The chemical problem at this site is one of mixture. Leucines, isoleucines and a tyrosine make a greasy surface, and a binder must cover it without stranding its own polar groups there. Around that surface stand lysines, arginines and a glutamate, which reward the right charge and punish the wrong one. Beside it runs a strand whose backbone can pair with a strand from the binder.

The target is a site-specific DNA-methyltransferase (adenine-specific), perhaps one domain of it, from a family of enzymes that methylate adenine in DNA. The binder is a 72-residue miniprotein. Every structure and every outcome here is computed, with the score read at the modelled interface; nothing has been measured.

Target sequence: MGAGSVFLNTDFSRYILADINNDLISLYNIVKLRTEEYVAEARKLFTPENNHPDVYYQFRTEFNQSQDPFRRALLFLYLNRHGYNGLCRYNLRGEFNVPFWSL
Starting binder sequence: QKEKEKEKEKLKEELLFIALGLIAIDAYEAARRSSGVKVFVIRFDGRDYVFDEETVKKAQKMFDKFLKKIEQ

Structure prediction before any mutation:
């Protein structure tokens, strides 16, 4: 169960609740509570050298294996930036499975 | 010194909006597939955040701006 709720409104006729991704909630909390540390580590991650498919897939693997909320939050932002069409998608095992997007 | 503290507070607010925007993008894509949703509301941390296509695009642009700043 996520800590937040999403309400969908189509012409103000109804609201639809959708479950919020736990990784997104964790990202928000890390950014809120550890802002300066997050920015410092993000600078090390978002470099021109890391905008490359080999690095992307290594980081995707690391994200899916990591149990550290802070590291997952860093890699989550990276994967959402460099993943295909900005998709955030997981397989049935809960593994992020979006391919690299070379724009 | 006070300018640096003010910049850090702006960065925190920007990052929080980016995080909310990423949540909104995920919810928006799901809603678009299932219905013709034009506006949605995220109720989070005791506040209501209203998103539409323009607000989602703003969050994406702020994300790009943030990345450009940290790549320096």
């Amino acid at each position: 169960m996520g800590a937040g709720s999403v309400f969908l409104n189509t012409d103000f006729s109804r609201y639809i609740l959708a479950d919020i991704n736990n990784d997104l909630i964790s990202l928000y909390n890390i950014v809120k509570l550890r802002t300066e540390e997050y920015v410092a580590e993000a600078r090390k991650l978002f470099t021109p050298e890391n905008n490359h498919p080999d690095v992307y897939y290594q980081f995707r693997t690391e994200f899916n294996q990591s149990q550290d909320p802070f590291r997952r939050a860093l890699l989550f932002l990276y994967l959402n930036r460099h993943g295909y069409n900005g998709l955030c998608r997981y397989n049935l095992r809960g593994e992020f499975n979006v391919p690299f997007w070379s724009l | 010194q006070k300018e640096k503290e003010k910049e850090k507070e702006k960065l925190k607010e920007e990052l929080l909006f980016i995080a909310l925007g990423l949540i909104a993008i995920d919810a928006y894509e799901a809603a678009r597939r299932s219905s013709g949703v034009k506006v949605f509301v995220i109720r989070f941390d005791g506040r209501d955040y209203v998103f539409d296509e323009e607000t989602v695009k703003k969050a994406q642009k702020m994300f790009d701006k943030f990345l450009k700043k940290i790549e320096q």

On the target, Leu24, Tyr28 and Val31 lie on helices at the centre of the greasy surface, with Lys32, Glu36 and Arg81 among the charged residues near it. The binder covers them with helix 1 and helix 2, and its strand 1 lies near target residues 13 to 17. The running best is called the template, and at first it is the starting design.

## Round 1: Val39→Ala

Binder Val39 sits on strand 1 and has no lasting contact with the target. If a side chain touches nothing, does trimming it matter?

Prediction: the edit is level with the template by the score, so the template keeps Val39. Ala39 touches nothing either. Elsewhere, the backbone of binder Lys69 gains a hydrogen bond to target Arg43. The likely reason for the tie is that little was there to lose.

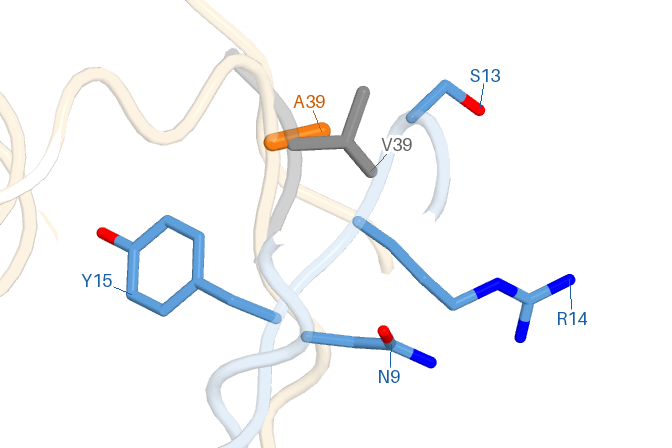
Val39→Ala on the binder, old side chain gray and new one orange, with target Asn9, Ser13, Arg14 and Tyr15 in blue. The close-ups each come from a single predicted structure, whose polar contacts are dashed; a bond that most other predictions lack is treated as absent in the text.

## Round 2: Leu11→Ile + Phe40→Met + Ile42→Pro

Leu11, on helix 1, packs against target Val39. Phe40 and Ile42 are on strand 1; the first has no steady contact and the second only grazes target Ile20. Can the binder absorb three changes, one of them a proline in a strand?

Prediction: the trio is inferior by the score, and the template stands. The model settles on no reliable pose, so there are no new contacts to read. Proline is a plausible culprit, since it lacks the backbone hydrogen that strands use for pairing, but the three edits are not separated.

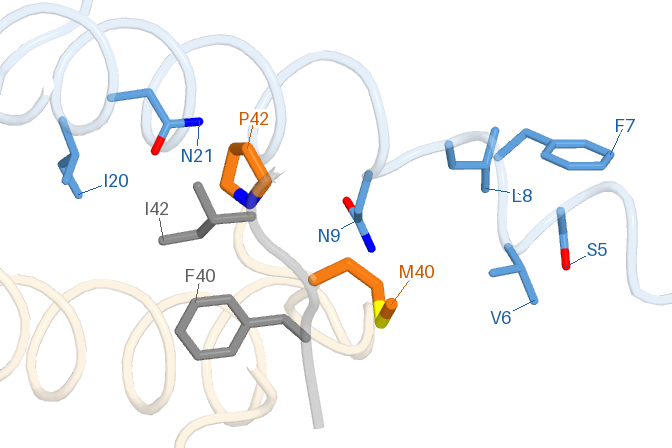
Phe40→Met and Ile42→Pro, with target Ser5, Val6, Phe7, Leu8, Asn9, Ile20 and Asn21.

## Round 3: Val39→Glu

Here is strand position 39 again, where the template's valine touches nothing. What happens if the new side chain carries a negative charge?

Prediction: the edit is superior by the score, and Glu39 enters the template. The backbone at 39 now pairs with the backbone of target Asn9, and binder Phe44 reaches target Ile20. Because alanine only tied here, the gain seems to come from adding glutamate rather than from losing valine. The new bond belongs to the backbone, though, so the contacts do not show what the charge itself does.

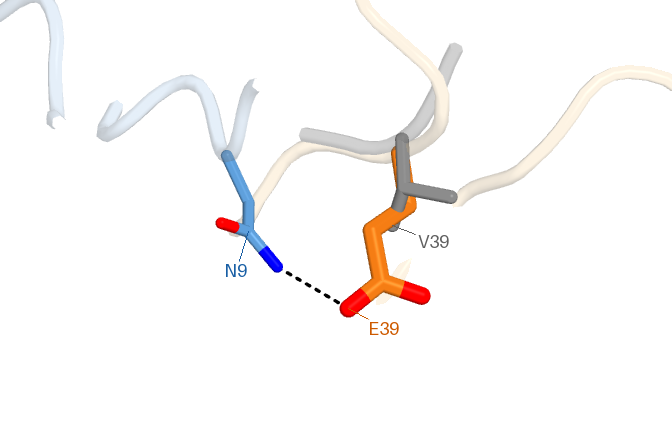
Val39→Glu on binder strand 1, with target Asn9.

## Round 4: Lys12→Glu + Arg43→Lys + Asp64→Lys

Lys12, on helix 1, lies against target Lys32 and Thr35. Arg43, on strand 1, pairs backbone to backbone with target Ser5 and packs on Phe7. Asp64, on helix 2, forms a salt bridge with target Arg81. How much do these charges matter?

Prediction: the trio is far inferior by the score, and the template is unchanged. No dependable pose emerges. One likely contribution is at 64, where a lysine would set positive against positive at Arg81, but the share of each edit is unknown.

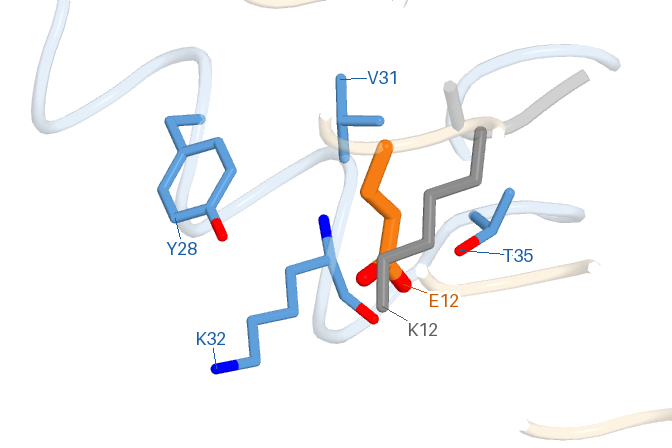
Lys12→Glu on helix 1, with target Tyr28, Val31, Lys32 and Thr35.

## Round 5: Asp64→Gly + Ile70→Phe

Asp64 still holds its salt bridge to target Arg81. Ile70, further along helix 2, packs on target Ala42, Arg43 and Phe46. Can the binder give up the charge at one position and take a bulky ring at the other?

Prediction: the pair is inferior by the score, so Asp64 and Ile70 stay. Again the pose is too uncertain to read. Glycine has no side chain with which to answer Arg81, which may be part of the cost; the effect of the phenylalanine cannot be told apart from it.

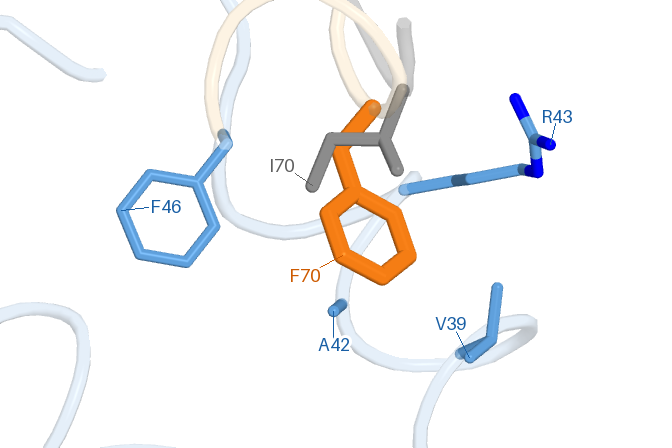
Ile70→Phe, laid onto the earlier design's pose, with target Val39, Ala42, Arg43 and Phe46.

## Round 6: Ala19→Ile + Phe63→Arg

Ala19, mid-helix 1, touches target Leu27 and Tyr28. Phe63, on helix 2, packs on target Leu77 and Arg81. One edit enlarges a greasy side chain and the other swaps a ring for a charge. What does the pair do?

Prediction: together they are superior by the score, and Ile19 and Arg63 join the template. Ile19 keeps its contacts and adds target Val31, Arg63 hydrogen-bonds to target Asn80, and binder Leu67 now meets target Leu77. The larger nonpolar side chain probably covers more of the greasy surface, though the pair's gain cannot be divided.

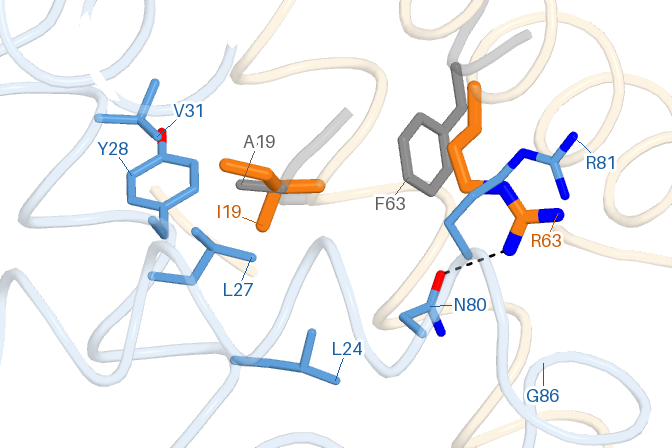
Ala19→Ile and Phe63→Arg, with target Leu24, Leu27, Tyr28, Val31, Asn80, Arg81 and Gly86.

## Round 7: Lys8→Arg + Arg63→His

Lys8, near the start of helix 1, packs on target Glu36. Arg63 holds its hydrogen bond to target Asn80. Both edits are between residues that can carry positive charge. Are they interchangeable?

Prediction: the pair is far inferior by the score, and the template keeps Lys8 and Arg63. Arg8 still lies on Glu36, while His63 packs on target Leu77 and loses the bond to Asn80. That loss is the visible change, but the contacts do not account for so large a drop.

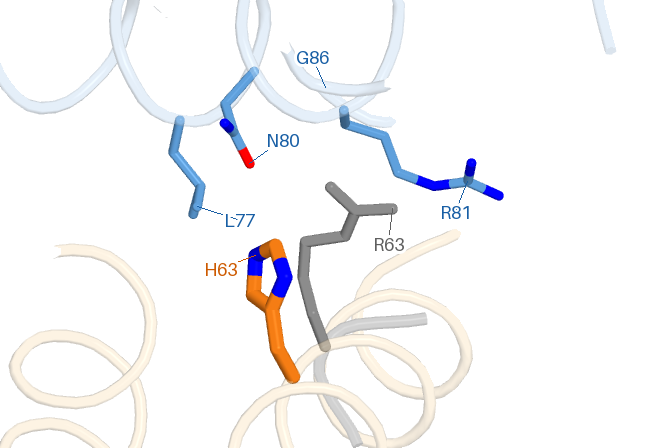
Arg63→His on helix 2, with target Leu77, Asn80, Arg81 and Gly86.

## Round 8: Asp26→Phe

Asp26 is on helix 1 and lies against target Leu24. An acid beside a leucine looks like a wasted chance. Would an aromatic ring do better?

Prediction: the edit is inferior by the score, and Asp26 remains. Phe26 does gain company, touching target Asn21, Leu24 and Cys88, and binder Lys12 gains a hydrogen bond to the backbone of target Lys32. But binder Leu22 leaves Leu24 and binder Phe44 leaves Ile20. The bulky ring may win its contacts at its neighbours' expense.

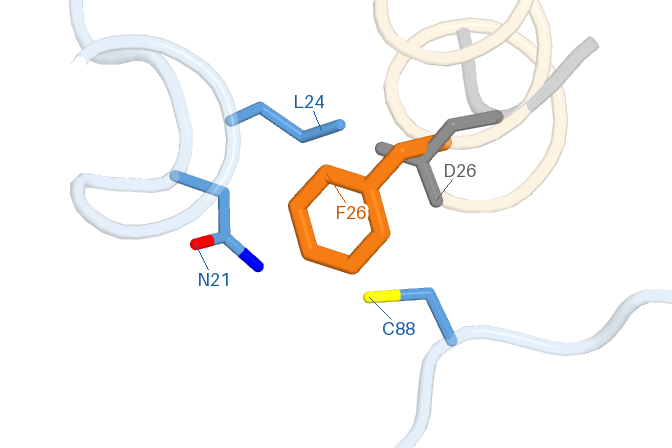
Asp26→Phe on helix 1, with target Asn21, Leu24 and Cys88.

## Round 9: Lys8→Leu + Leu16→Lys

Lys8 packs on target Glu36. Leu16, two turns further along helix 1, covers target Tyr28, Val31 and Lys32. The pair in effect trades a charge for a greasy residue at one site and does the reverse at the other. Which way does the score move?

Prediction: the pair is superior by the score, and Leu8 and Lys16 are carried forward. Leu8 touches Thr35 as well as Glu36, and Lys16 keeps Tyr28 and Lys32 but gives up Val31, as does binder Ile19. Glu39 gains a hydrogen bond to target Asn9, and binder Phe66 reaches target Val39. These mixed changes do not say which edit helps.

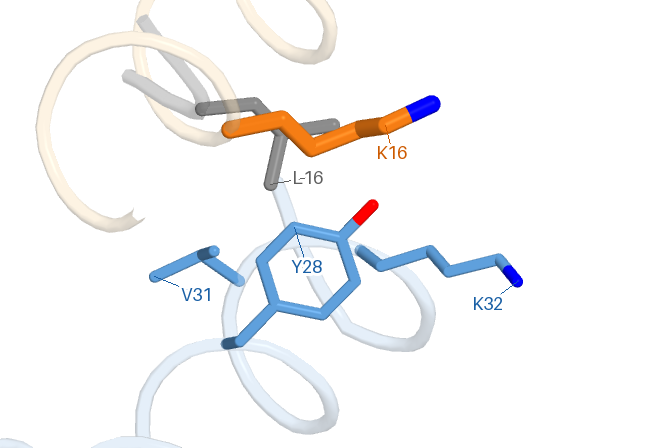
Leu16→Lys on helix 1, with target Tyr28, Val31 and Lys32.

## Round 10: Leu22→Ile + Ile23→Phe + Leu67→Ile

Leu22, on helix 1, packs on target Leu24 and Asn80. Its neighbour Ile23 packs on Ile20 and Leu24. Leu67, on helix 2, touches Phe46, Leu77 and Arg81. All three edits stay nonpolar, so is shape alone enough to matter?

Prediction: the trio is inferior by the score, and none of it is kept. The binder shifts on the target. Ile22 holds both old contacts, Phe23 trades Ile20 for Leu17, and Ile67 loses Leu77. Ile19 regains Val31, Glu39 forms a salt bridge with Arg14, and Arg63 bonds to the backbone of Asn80; yet Lys12 and Lys16 leave Lys32, and Leu20 leaves Tyr28. The extra bulk at 23 may force the shift, though this round cannot prove it.

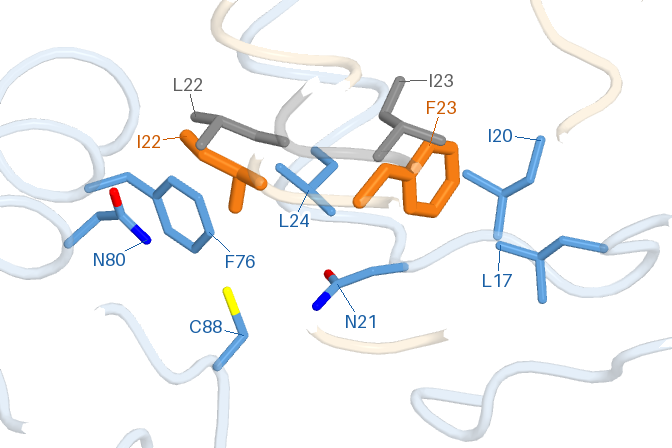
Leu22→Ile and Ile23→Phe, with target Leu17, Ile20, Asn21, Leu24, Phe76, Asn80 and Cys88.

## Round 11: Lys16→Ile + Leu22→Lys

Lys16 lies on target Tyr28 and Lys32, and Leu22 on Leu24 and Asn80. Does it matter which of the two positions holds the charge?

Prediction: the pair is far inferior by the score, and the template holds. Ile16 keeps only Tyr28. Lys22 stays on Leu24 and hydrogen-bonds to the backbone of target Gly86. Lys12, Leu15 and Ile19 pick up contacts, while Leu11, Leu20 and Asp26 each lose one. A charge placed against Leu24 probably costs more than its new bond returns, with Ile16 a possible partner in the loss.

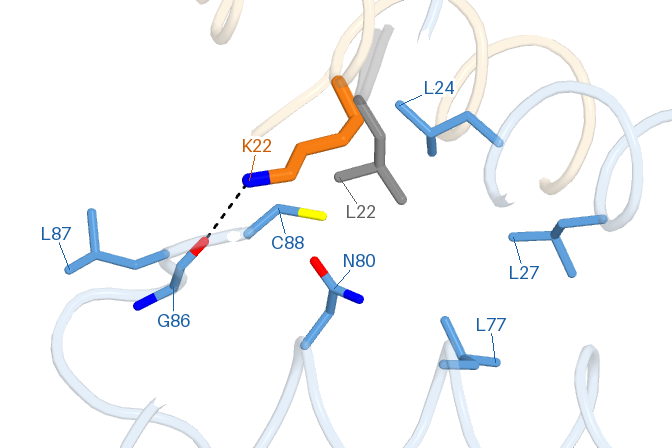
Leu22→Lys on helix 1, with target Leu24, Leu27, Leu77, Asn80, Gly86, Leu87 and Cys88.

## Round 12: Leu11→Gln + Leu22→Ile + Leu67→Ile

Leu11 packs on target Thr35 and Val39, Leu22 on Leu24 and Asn80, and Leu67 on Phe46, Leu77 and Arg81. The two isoleucines return from round 10, now with Gln11 and without Phe23. Does the company they keep change the result?

Prediction: the trio is superior by the score, and Gln11, Ile22 and Ile67 enter the template. Gln11 keeps Val39, Ile22 keeps both partners, and Ile67 keeps Phe46 and Arg81. Binder Lys4 forms a salt bridge with target Glu36, Asp26 touches Cys88 and Glu29 touches Leu87, while Lys16 leaves Lys32 and Phe66 leaves Val39. The new pairing of opposite charges may help, but no single edit can claim the gain.

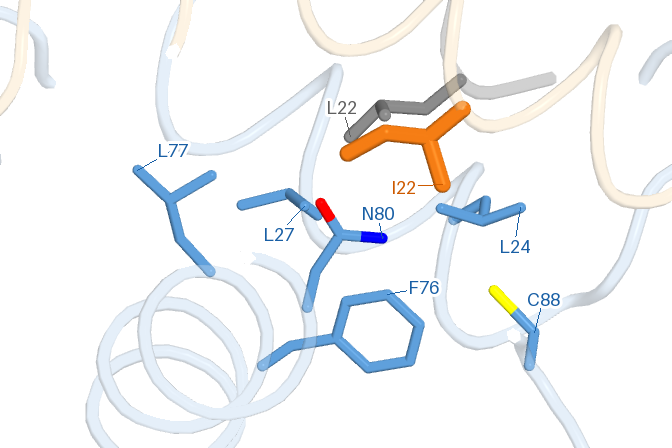
Leu22→Ile on helix 1, with target Leu24, Leu27, Phe76, Leu77, Asn80 and Cys88.

## Round 13: Ile23→Gln + Phe44→Tyr

Ile23 packs on target Ile20 and Leu24. Phe44, on strand 1, sits among Ala3, Ile20, Ile25 and Tyr28. Each edit adds a polar group in greasy surroundings. Can new hydrogen bonds pay for that?

Prediction: the pair is far inferior by the score, and both old residues stay. Gln23 does bond to the backbone of target Asp19 and Asn21, and still touches Ile20, Asn21 and Leu24. Tyr44 keeps only Ile20 and Tyr28. The pose shifts, and although Leu15 and Ile19 gain contacts, Lys4 loses its salt bridge, Leu8 leaves Glu36 and Gln11 leaves Val39. Polar groups probably fit this nonpolar patch poorly.

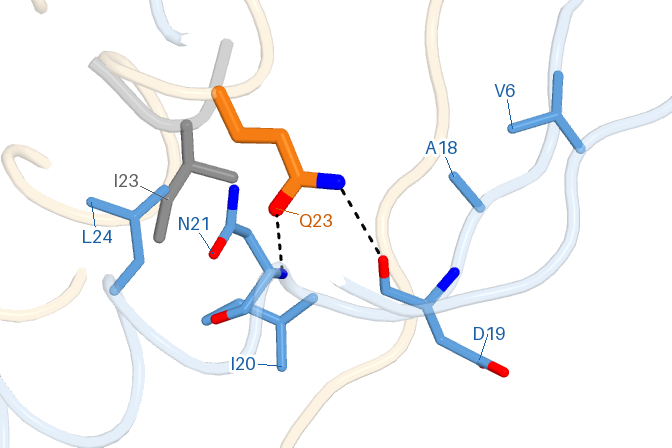
Ile23→Gln on helix 1, with target Val6, Ala18, Asp19, Ile20, Asn21 and Leu24.

## Round 14: Ile23→Phe

Now phenylalanine is tried at 23 alone, replacing an isoleucine that rests on target Ile20 and Leu24. Is the ring welcome without other edits beside it?

Prediction: the edit is inferior by the score, and Ile23 stays. Phe23 keeps both contacts and adds target Val6, but Leu20 leaves Tyr28, Asp26 leaves Leu24 and Ala27 leaves Val6. The larger side chain likely crowds its neighbours.

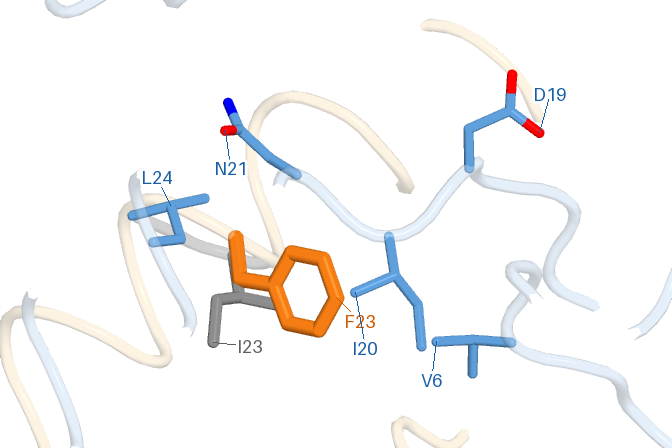
Ile23→Phe on helix 1, with target Val6, Asp19, Ile20, Asn21 and Leu24.

## Round 15: Arg63→Met

Arg63 packs on target Leu77 and Arg81 and hydrogen-bonds to Asn80, both side chain and backbone, yet its charge sits close to that of Arg81. What remains if the charge goes?

Prediction: the edit is level by the score, and the template keeps Arg63. Met63 still packs on Leu77 and Arg81, while Asp26 loses Leu24 and Cys88. Losing the bonds and losing the like-charge clash may roughly cancel.

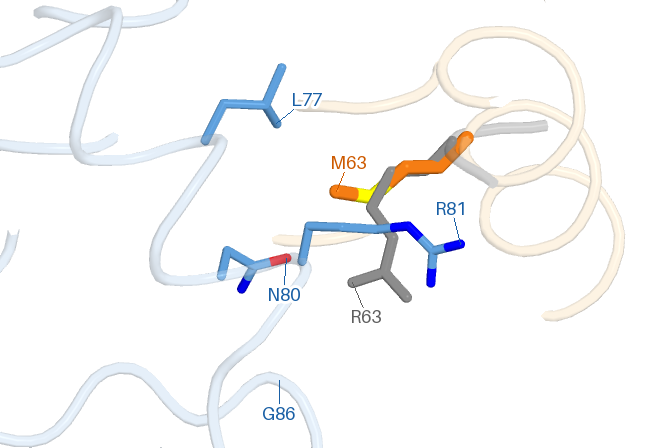
Arg63→Met on helix 2, with target Leu77, Asn80, Arg81 and Gly86.

## Round 16: Leu8→Val

Leu8 packs on target Glu36. Does a smaller greasy residue serve as well?

Prediction: nothing separates the two by the score, and Leu8 stays. Val8 touches Thr35 and Glu36, and Lys16 returns to Lys32. Both side chains are nonpolar and modest in size, which probably explains the tie.

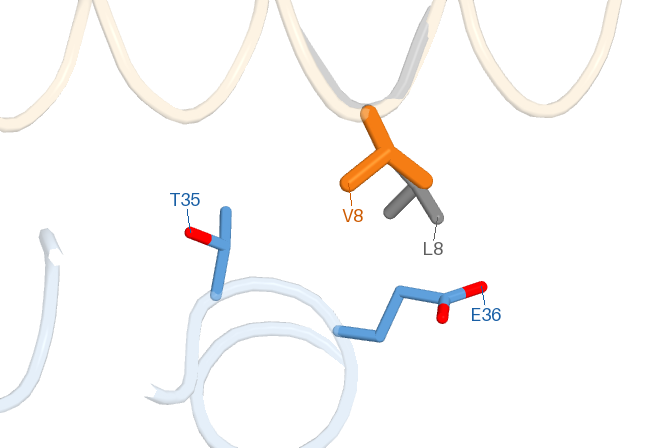
Leu8→Val on helix 1, with target Thr35 and Glu36.

## Round 17: Phe40→Val

Phe40, on strand 1, now packs on target Val6 and Leu8. Should a ring with two greasy partners be cut down?

Prediction: the edit is superior by the score, and Val40 joins the template. Val40 itself only brushes target Tyr15. Around it, though, Ala27 moves from Val6 to Tyr15 and Leu17, and Ala31 also reaches Tyr15, while Asp26 gives up Leu24 and Cys88. The smaller side chain may let helix 1 settle closer to Tyr15.

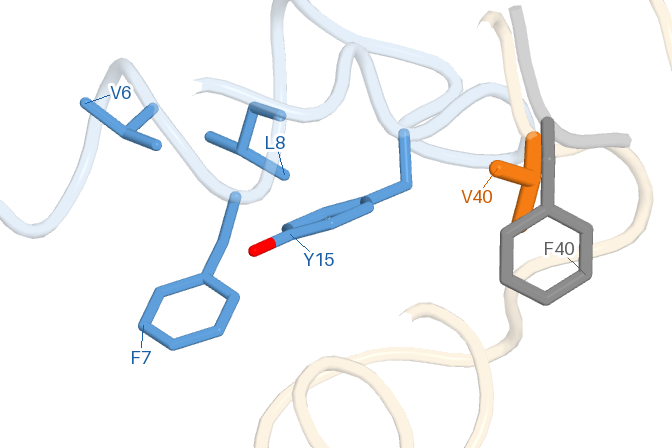
Phe40→Val on strand 1, with target Val6, Phe7, Leu8 and Tyr15.

## Round 18: Ile23→Phe

With Val40 in place, the surroundings have changed. Ile23 still rests on target Ile20 and Leu24. Does phenylalanine fit now?

Prediction: the edit is far inferior by the score, and Ile23 is retained. Phe23 touches plenty: Asn21, Asp23, Leu24, Leu27, Phe76 and Cys88. Ile22 gains Phe76, Val37 gains Arg14 and Tyr49 hydrogen-bonds to Tyr28, but Ile19 loses Tyr28, Ile22 loses Leu24 and Ala27 loses Leu17. As before, the bulk seems to displace neighbours that were well placed.

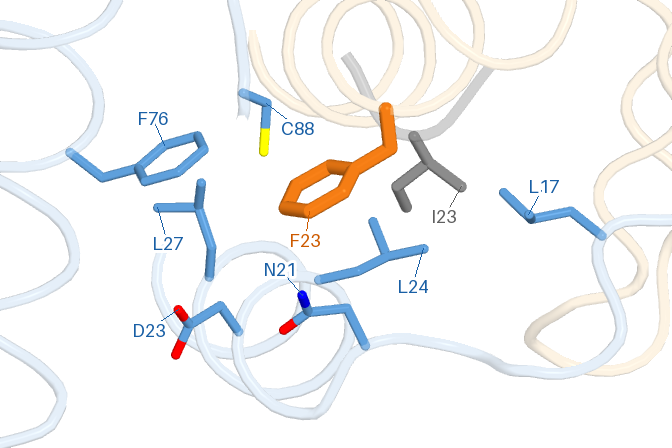
Ile23→Phe on helix 1, with target Leu17, Asn21, Asp23, Leu24, Leu27, Phe76 and Cys88.

## Round 19: Ala59→Arg

Ala59, on helix 2, has no steady contact with the target. Is a position away from the interface free to change?

Prediction: the edit is inferior by the score, and Ala59 stays. Arg59 touches nothing either. Yet Ala27 loses Tyr15 and Leu17, and Ala31 swaps Tyr15 for Leu8; Asp26 regains Cys88, and the backbone of Lys38 pairs with that of Asn9. The contacts do not explain how an edit at 59 leads to this.

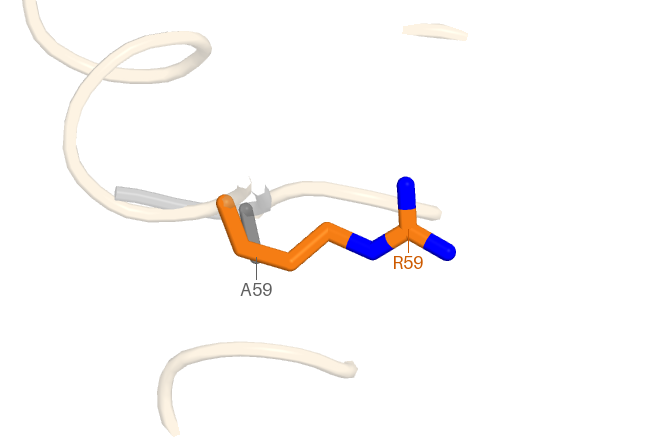
Ala59→Arg on helix 2, with no target residue close enough to be drawn.

## What this target wants from a binder

The best design is the template from round 17. It carries Leu8, Gln11, Lys16, Ile19, Ile22, Glu39, Val40, Arg63 and Ile67, and is far superior to the start by the score.

Final binder sequence: QKEKEKELEKQKEELKFIILGIIAIDAYEAARRSSGVKEVVIRFDGRDYVFDEETVKKAQKMRDKFIKKIEQ

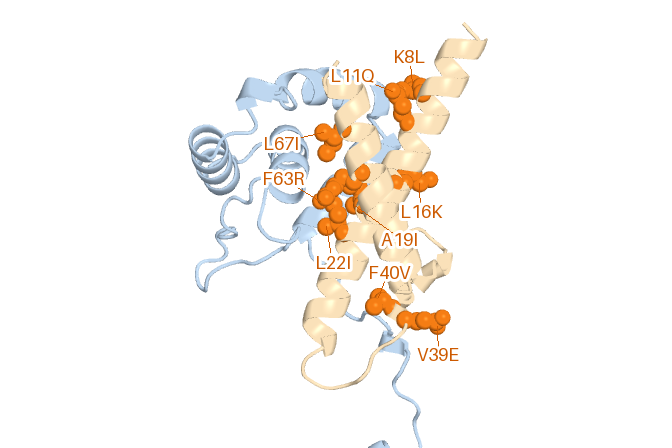
The whole final complex, target pale blue and binder pale orange, with side chains that differ from the start as orange spheres.

The predictions favor a helix 1 that lays medium-sized greasy side chains on target Leu24, Leu27 and Tyr28: Ile19, Leu20, Ile22 and Ile23. Position 23 gives the firmest lesson. Phenylalanine loses there twice on its own, and glutamine falls far behind in company with Tyr44. Phenylalanine at 26 also loses, so more contacts do not guarantee a better score.

Charge belongs at the rim. Asp64 faces target Arg81, and both rounds that remove it are inferior, though always with other edits. Asp45 pairs with Lys32, and Glu29 with Arg89. Lys16 suits its place beside Tyr28 and Lys32, but its gain came together with Leu8. Position 8 accepts leucine or valine equally, and 63 accepts arginine or methionine.

Strand 1 should pair its backbone with target Ser13, Tyr15 and Leu17. Glutamate at 39 is favored over valine, and valine at 40 over phenylalanine. Phe44 should probably stay as it is, covering Ile20, Ile25 and Tyr28. On helix 2, Ile67 and Ile70 cover Phe46.

The things to avoid are bulk at 23 and 26, probably a lysine at 22, and the assumption that a residue touching nothing, like Ala59, can be changed freely.